# Designing a nanobody against a Terrisporobacter DsbA family protein

The site on this DsbA family protein from Terrisporobacter mixes hydrophobic side chains with many acidic ones. The chemical problem is to cover the greasy surface without cutting nearby charges off from water or a partner.

Target: MSLKIKVYLDYICPFCIIAMKSFCDVIKNKNIEVELIPFEICKVGEEKLNPLEDEDVANLWREEIFPASKKLNMNLNIPTIIPHPYTNLAFQGFYFAKQYNKEKEYSKRVYIAFFYENQDIEKVDVIARLAGEVGLDKYQCLQKLEEGKYKEMQYYYIKEAEDDKIEIVPTFTIGDSRLEGLISKEEFEKVIENEIKKS

Starting nanobody: EVQLVESGGGLVQAGGSLRLFCAASGFTVSGKAMAWLRQAPGKRREWVALIRAGGATRYADSVKDRFTISRDNAKNTVSLQMNSLKPEDTAIYFCARVIYSEGFLWGQGTQVTVSS

Predicted starting complex, target first:
């Protein structure tokens, strides 16, 4: 029986993309099932994070995010979409992609679009195009997002995060263990090997 | 400069109540995600309560229904009302600003000691 790992993430979270790099390296060639679960750091209507006008956000990039990304040869920069976009529509694209088992490819594409290509993932036409680029029907995606078809699926994932007591992202649930935030490759290795031994 | 100053801690008997305060300077708490954390002797720091930028709140299971986090934008403070206190609530309590998913900047903390 394969180990199942849940990953709670948001597309604007630099710690998520960094932790996913280490995580993917560790689980390569292991029999592990991964489920991605959307988590919105900023809900629509809440104040958006602004790295240019908020010195605390800027300092976090300077002191923690830049060094961590450089160590992994990711070389993240502060995205030029400022303030950070709401991700509610990007996650509706995730639900669309999940119906076709493309949610992982879609999520990777969205992270690249936001962090490396400076695309505004708050725009529905951007989301539909990104879905098309991973092999999904762009026009069907656009239509379904404009019609609001994924509200029940969004509710389901919100409930799942609440039931699992998720307060921050990234969060990895690995058997009986939980890892949060910026997690090293070594820490992933240790916890995953231990949980494999338990099962 | 950004600063968070915690106050309101003290010695209280089990079953009692305390109200902690976190005064912010150098930024406004309005529209910011803010949290209380605590650290008991010999234990890791743990999340206690969170208030999101939009006002929604979350609590650790161990304090749910006993603690209430709130924000006073006029005074630029965040507070933690602690009711039905237990000896296991004994800890240093820290206020933090939450950015992405990290607690950022906290002061010296305020000691809460609950005697049985």
């Amino acid at each position: 029986m394969s180990l199942k790992i849940k990953v709670y993430l948001d597309y604007i979270c630099p710690f998520c993309i960094i932790a996913m790099k280490s995580f993917c390296d560790v689980i390569k060639n292991k029999n592990i099932e991964v489920e991605l679960i959307p988590f919105e750091i900023c809900k629509v209507g809440e104040e958006k994070l602004n790295p240019l006008e908020d010195e605390d956000v800027a300092n976090l990039w300077r002191e923690e995010i830049f060094p961590a990304s450089k160590k992994l040869n990711m070389n993240l920069n502060i995205p030029t979409i400022i303030p950070h976009p709401y991700t509610n529509l990007a996650f509706q694209g995730f639900y669309f992609a999940k119906q076709y088992n493309k949610e992982k490819e879609y999520s990777k594409r969205v992270y690249i679009a936001f962090f490396y290509e400076n695309q505004d993932i708050e725009k529905v036409d951007v989301i539909a195009r990104l879905a098309g680029e991973v092999g999904l029907d762009k026009y069907q995606c656009l239509q379904k997002l404009e019609e609001g078809k994924y509200k029940e699926m969004q509710y389901y994932y919100i409930k799942e995060a609440e039931d699992d007591k998720i307060e921050i992202v990234p969060t990895f649930t690995i058997g009986d263990s939980r890892l949060e935030g910026l997690i090293s490759k070594e820490e992933f290795e240790k916890v995953i090997e231990n949980e494999i031994k338990k099962s | 400069e950004v600063q968070l100053v915690e106050s309101g801690g003290g010695l209280v008997q089990a079953g009692g109540s305390l109200r902690l305060f976190c005064a912010a300077s150098g930024f406004t708490v309005s529209g910011k995600a803010m949290a209380w954390l605590r650290q008991a002797p010999g234990k890791r720091r743990e999340w206690v309560a969170l208030i999101r930028a939009g006002g929604a709140t979350r609590y650790a299971d161990s304090v749910k229904d006993r603690f209430t986090i709130s924000r006073d934008n006029a005074k630029n403070t965040v507070s933690l009302q602690m009711n039905s206190l237990k000896p296991e609530d004994t800890a240093i309590y820290f206020c933090a600003r939450v950015i992405y998913s990290e607690g950022f900047l906290w002061g010296q903390g305020t000691q809460v000691t609950v005697s049985s």

Numbering is sequential along each chain, not by an antibody scheme. All structures and binding changes here are computed, and none has been checked by experiment. Each round mutates the template, the best nanobody so far.

## Round 1: K32A + A53L

What happens when CDR1 loses a charge and CDR2 gains bulk?

Prediction: The pair underperforms in silico. In the template, Lys32 forms a salt bridge with target Glu47, and Ala53 rests against target Glu46. The variant cannot be placed reliably, so either the lost charge or a greasy leucine beside an acid could be responsible.

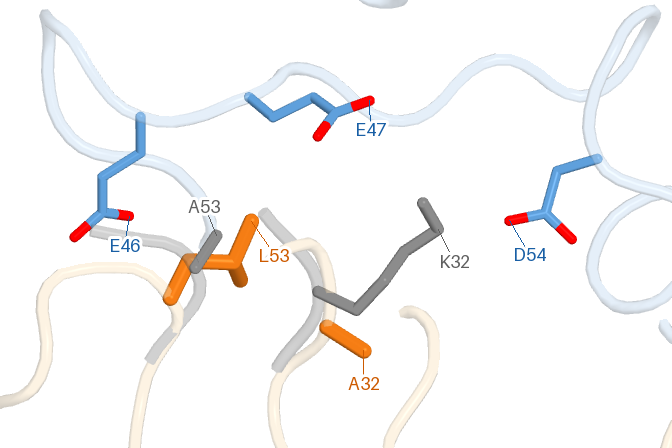
A53L and K32A near Glu46, Glu47 and Asp54, with old side chains gray, new ones orange and target residues blue. Each close-up shows one of several predicted models, with close polar atoms joined by dashes; the text counts only contacts that most of the models share.

## Round 2: F27N + R97W + Y100L + S101Y

How does a reworked CDR3 fare alongside a polar CDR1 mutation?

Prediction: The set is predicted to be very harmful, and its placement is uncertain. Phe27 only grazes target Asp56, but Arg97 pairs with target Asp54 and Asp56. Tyr100 sits among hydrophobic target residues and hydrogen-bonds to Trp61 and His84, while Ser101 bonds to the target's Val169 backbone. No single mutation can be blamed.

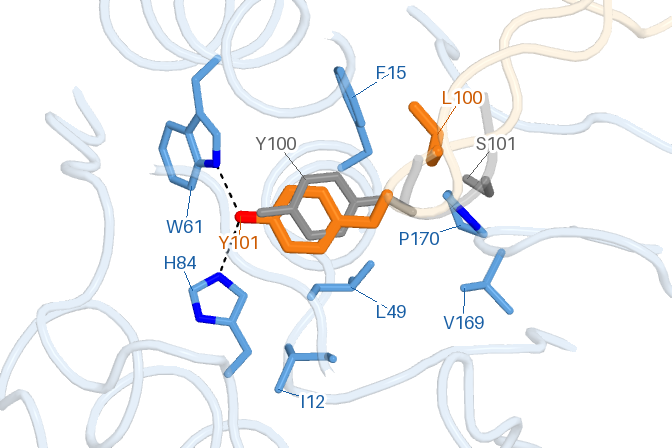
Y100L and S101Y near target Phe15, Trp61, His84 and Val169.

## Round 3: A53S + G54E + I99L + E102R

What follows from changing CDR2 and CDR3 together?

Prediction: This combination is predicted to be harmful, with no dependable binding geometry. Glu54 puts an acid where glycine skims target Glu46, which may cause repulsion. Leu99 reshapes a side chain touching target Val57 and Leu60. Arg102 removes a like-charge pairing with target Glu64, but any benefit is hidden.

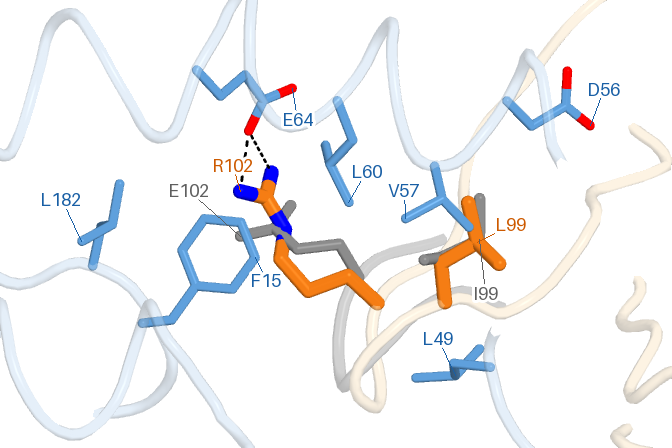
I99L and E102R near target Phe15, Val57, Leu60 and Glu64.

## Round 4: R52I

What does isoleucine do in place of this CDR2 arginine?

Prediction: R52I underperforms in silico and cannot be positioned with confidence. Although close to positive target Lys43, Arg52 makes a salt bridge with target Glu46 and hydrogen-bonds to the backbone of Glu40 and Ile41. An isoleucine side chain can do neither, and probably suits this polar patch poorly.

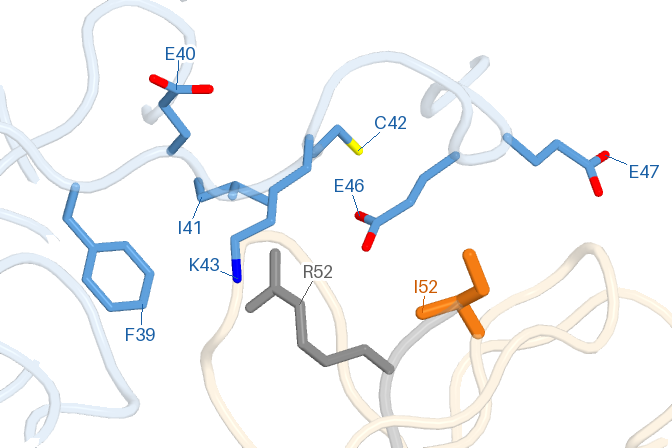
R52I near target Glu40, Ile41, Lys43 and Glu46.

## Round 5: F27L + G103A

How do modest swaps in CDR1 and CDR3 compare with the template?

Prediction: They are predicted to be helpful, and both enter the template. Leu27 grazes target Asp56 as phenylalanine did, and position 103 still has no lasting contact. Elsewhere, binder Arg52 settles against target Glu46, while binder Val2 leaves Asp56. These contacts do not explain the gain.

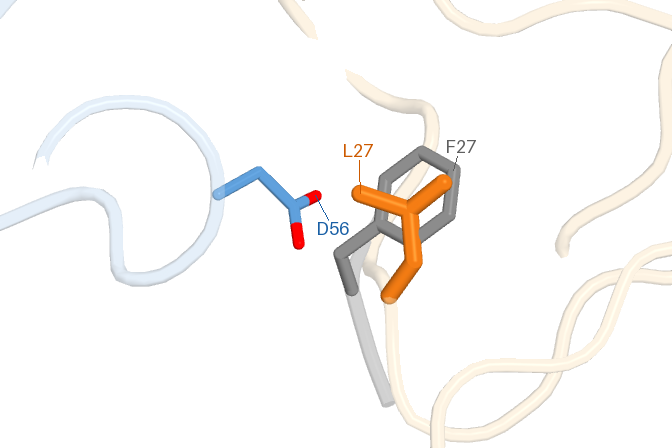
F27L beside target Asp56.

## Round 6: K32I + Y100Q

What comes of a hydrophobic residue in CDR1 and an amide in CDR3?

Prediction: The variant badly underperforms in silico, with no trustworthy placement. Lys32 now only brushes target Asp54, so suspicion falls on Tyr100. Glutamine can hydrogen-bond but lacks the ring that covers target Pro14, Phe15 and Leu49.

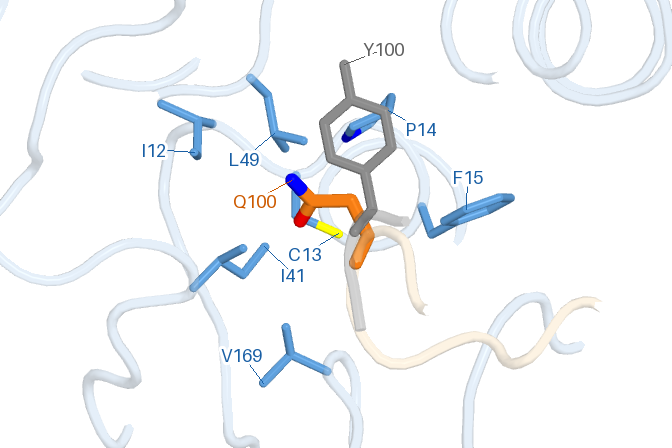
Y100Q, laid onto the earlier design's pose, near target Pro14, Phe15 and Leu49.

## Round 7: R97K + Y100L

What if CDR3 keeps its charge but trades a ring for leucine?

Prediction: A very harmful effect is predicted, and the binding geometry is unresolved. Lysine lacks arginine's broad head for spanning target Asp54 and Asp56. Leucine cannot supply tyrosine's hydrogen bonds. Either loss could matter.

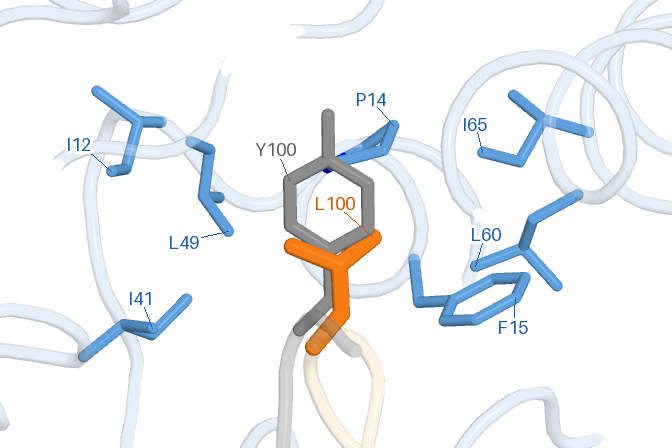
Y100L near target Pro14, Phe15, Leu49 and Ile65.

## Round 8: R58M

What does methionine do at this CDR2 position?

Prediction: R58M is predicted to be harmless, though no improvement, so the template stays. Arg58 hydrogen-bonds to the backbone of target Ile166, whereas methionine makes no persistent contact. That bond appears dispensable.

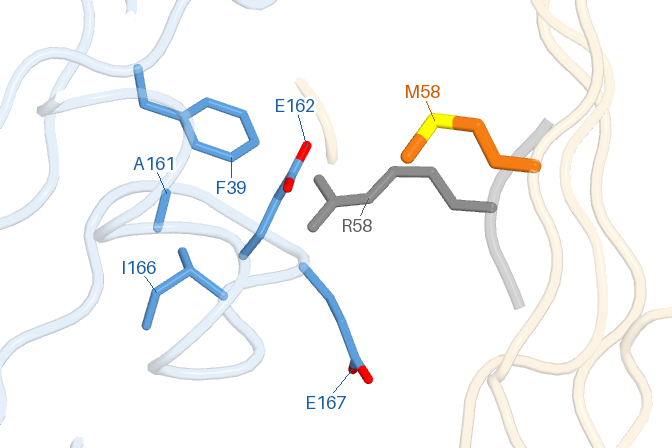
R58M near target Glu162, Ile166 and Glu167.

## Round 9: R97F

How does an aromatic ring fare at the base of CDR3?

Prediction: R97F alone is predicted to be very harmful, leaving no credible placement. Phenylalanine cannot form Arg97's salt bridges with target Asp54 and Asp56. Leaving those acids unpartnered probably accounts for the loss.

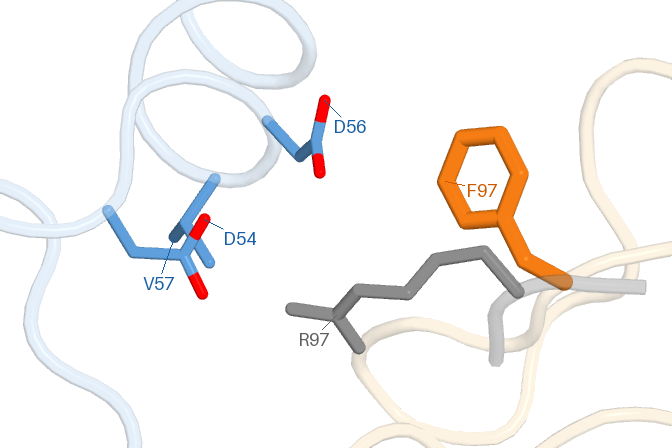
R97F near target Asp54, Asp56 and Val57.

## Round 10: G54H + R58F + Y100N + F104R

What happens when CDR2 gains rings and CDR3 loses them?

Prediction: In silico, the set underperforms by a wide margin, and its orientation is uncertain. His54 adds bulk near target Glu46, Phe58 gives up a backbone bond, and Arg104 replaces a ring touching target Leu60. Asn100, much smaller than tyrosine, is a likely but unproven contributor.

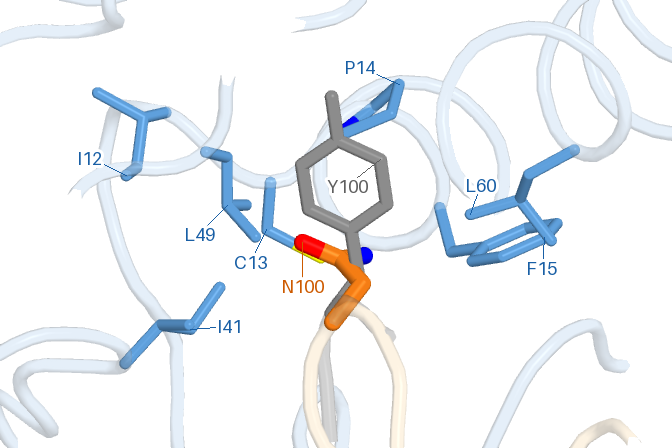
Y100N near target Cys13, Pro14, Phe15 and Leu49.

## Round 11: K32R + R52N

What is the effect of moving an arginine from CDR2 to CDR1?

Prediction: The exchange is predicted to be harmless, roughly matching the template, which is retained. Asn52 loses arginine's contacts around target Glu46, while Arg32 gains salt bridges with target Asp54 and Asp56. The changes may offset each other, or polar asparagine may simply be better tolerated than isoleucine.

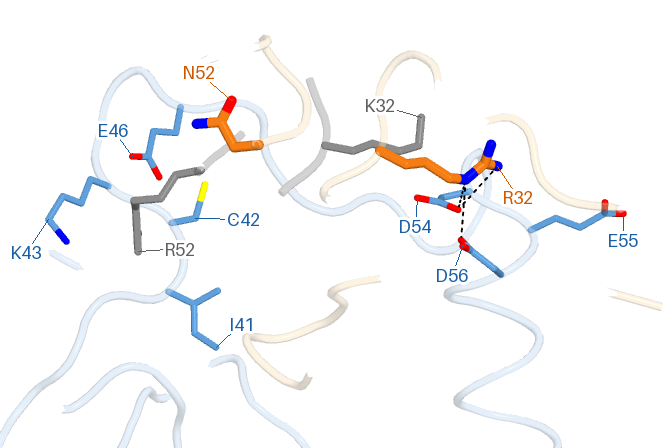
R52N and K32R near target Lys43, Glu46, Asp54 and Asp56.

## Round 12: I99F

What does a larger hydrophobic side chain do here in CDR3?

Prediction: I99F outperforms the template in silico and is carried forward. The ring keeps isoleucine's contacts with target Val57 and Leu60, leaves Asp56, and reaches Leu49, Asn50 and Pro51. Covering this largely nonpolar loop plausibly explains the gain. Binder Arg97 also picks up a salt bridge with target Glu53.

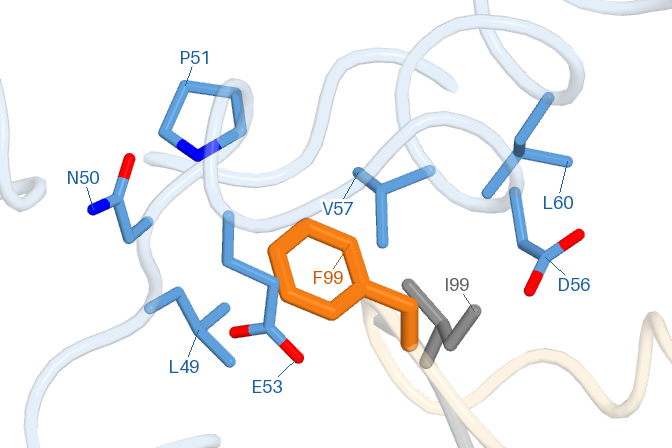
I99F near target Leu49, Asn50, Pro51, Val57 and Leu60.

## Round 13: R97E + S101D

How does CDR3 fare with added acids?

Prediction: The pair is predicted to be very harmful, and no reliable complex emerges. Glu97 reverses a charge that pairs with target Glu53 and Asp54, presumably bringing repulsion. Asp101 puts a charge where serine touches hydrophobic target Ile168.

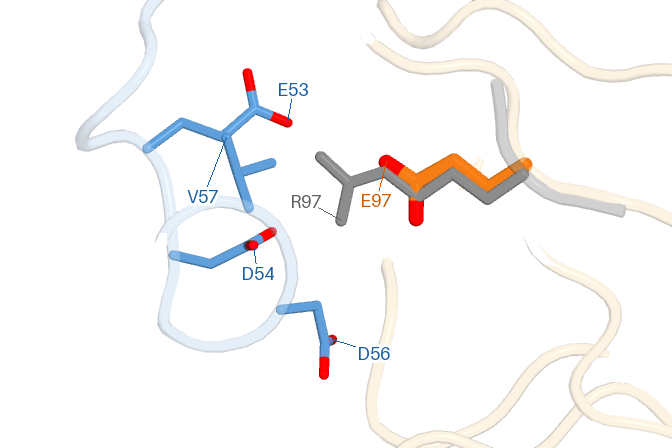
R97E, laid onto the earlier design's pose, near target Glu53, Asp54 and Asp56.

## Round 14: L50V + A53S + S101T + F104S

What comes of compact side chains across CDR2 and CDR3?

Prediction: Together they are predicted to be helpful, and all join the template. Thr101 keeps serine's contact with target Ile168 and bond to the Val169 backbone, and also reaches Ile41. Ser104 gives up contact with target Val57 and Leu60 but hydrogen-bonds to Asp56. Val50 loses a faint contact with target Glu167, and Ser53 only skims Glu46 and Glu47. The CDR3 changes look likeliest to help, though neither is tested alone.

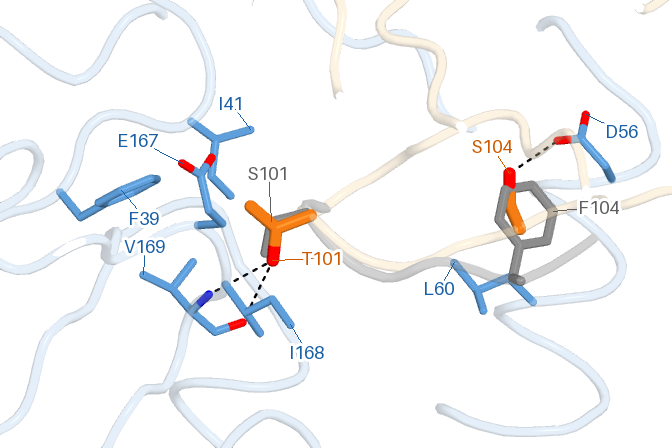
S101T and F104S near target Ile41, Asp56, Ile168 and Val169.

## Round 15: S53E + Y100L + E102F + S104R

What happens when charges and rings are redistributed?

Prediction: The variant underperforms severely in silico, and the nanobody shifts on the target. Leu100 still touches target Pro14, Phe15 and Leu49 but loses the hydrogen bonds to Trp61 and His84. Glu53 lies near like-charged target Glu46, which loses its salt bridge with binder Arg52. Phe102 moves from target Phe15 to Ile168, and Arg104 trades Asp56 for salt bridges with target Glu63 and Glu64, apparently without compensating.

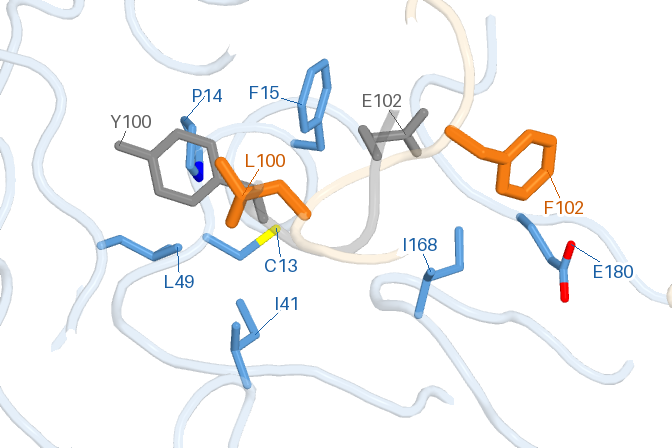
Y100L and E102F near target Pro14, Phe15, Leu49 and Ile168.

## What this target wants

The best design, from round 14, carries F27L + L50V + A53S + I99F + S101T + G103A + F104S. It far outperforms the start in silico, with moderate confidence in the modelled interface.

Final nanobody: EVQLVESGGGLVQAGGSLRLFCAASGLTVSGKAMAWLRQAPGKRREWVAVIRSGGATRYADSVKDRFTISRDNAKNTVSLQMNSLKPEDTAIYFCARVFYTEASLWGQGTQVTVSS

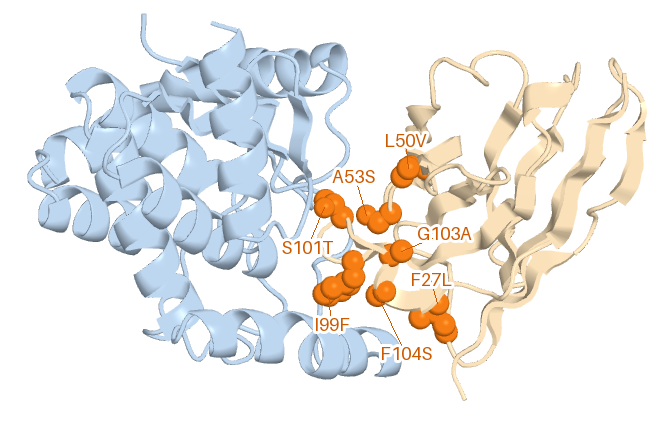
The final complex, with the target pale blue, the binder pale orange and side chains that differ from the start as orange spheres.

The predictions favor an interface carried by CDR3. Binder Arg97 pairs with target Asp54 and Asp56, and Phe99 covers the Leu49 to Pro51 loop. Tyr100 combines hydrophobic contact with hydrogen bonds to target Trp61 and His84. Every variant replacing it fares far worse, although each carries other mutations too.

Small hydroxyl-bearing residues appear to suit binder positions 101 and 104. In CDR2, Arg52 complements target Glu46, while Arg58 seems more negotiable.

The predictions argue against replacing Arg97 or Tyr100 and against isoleucine at binder position 52. More tentatively, they discourage adding acids beside the target's own, or a bulky or charged residue at binder position 101.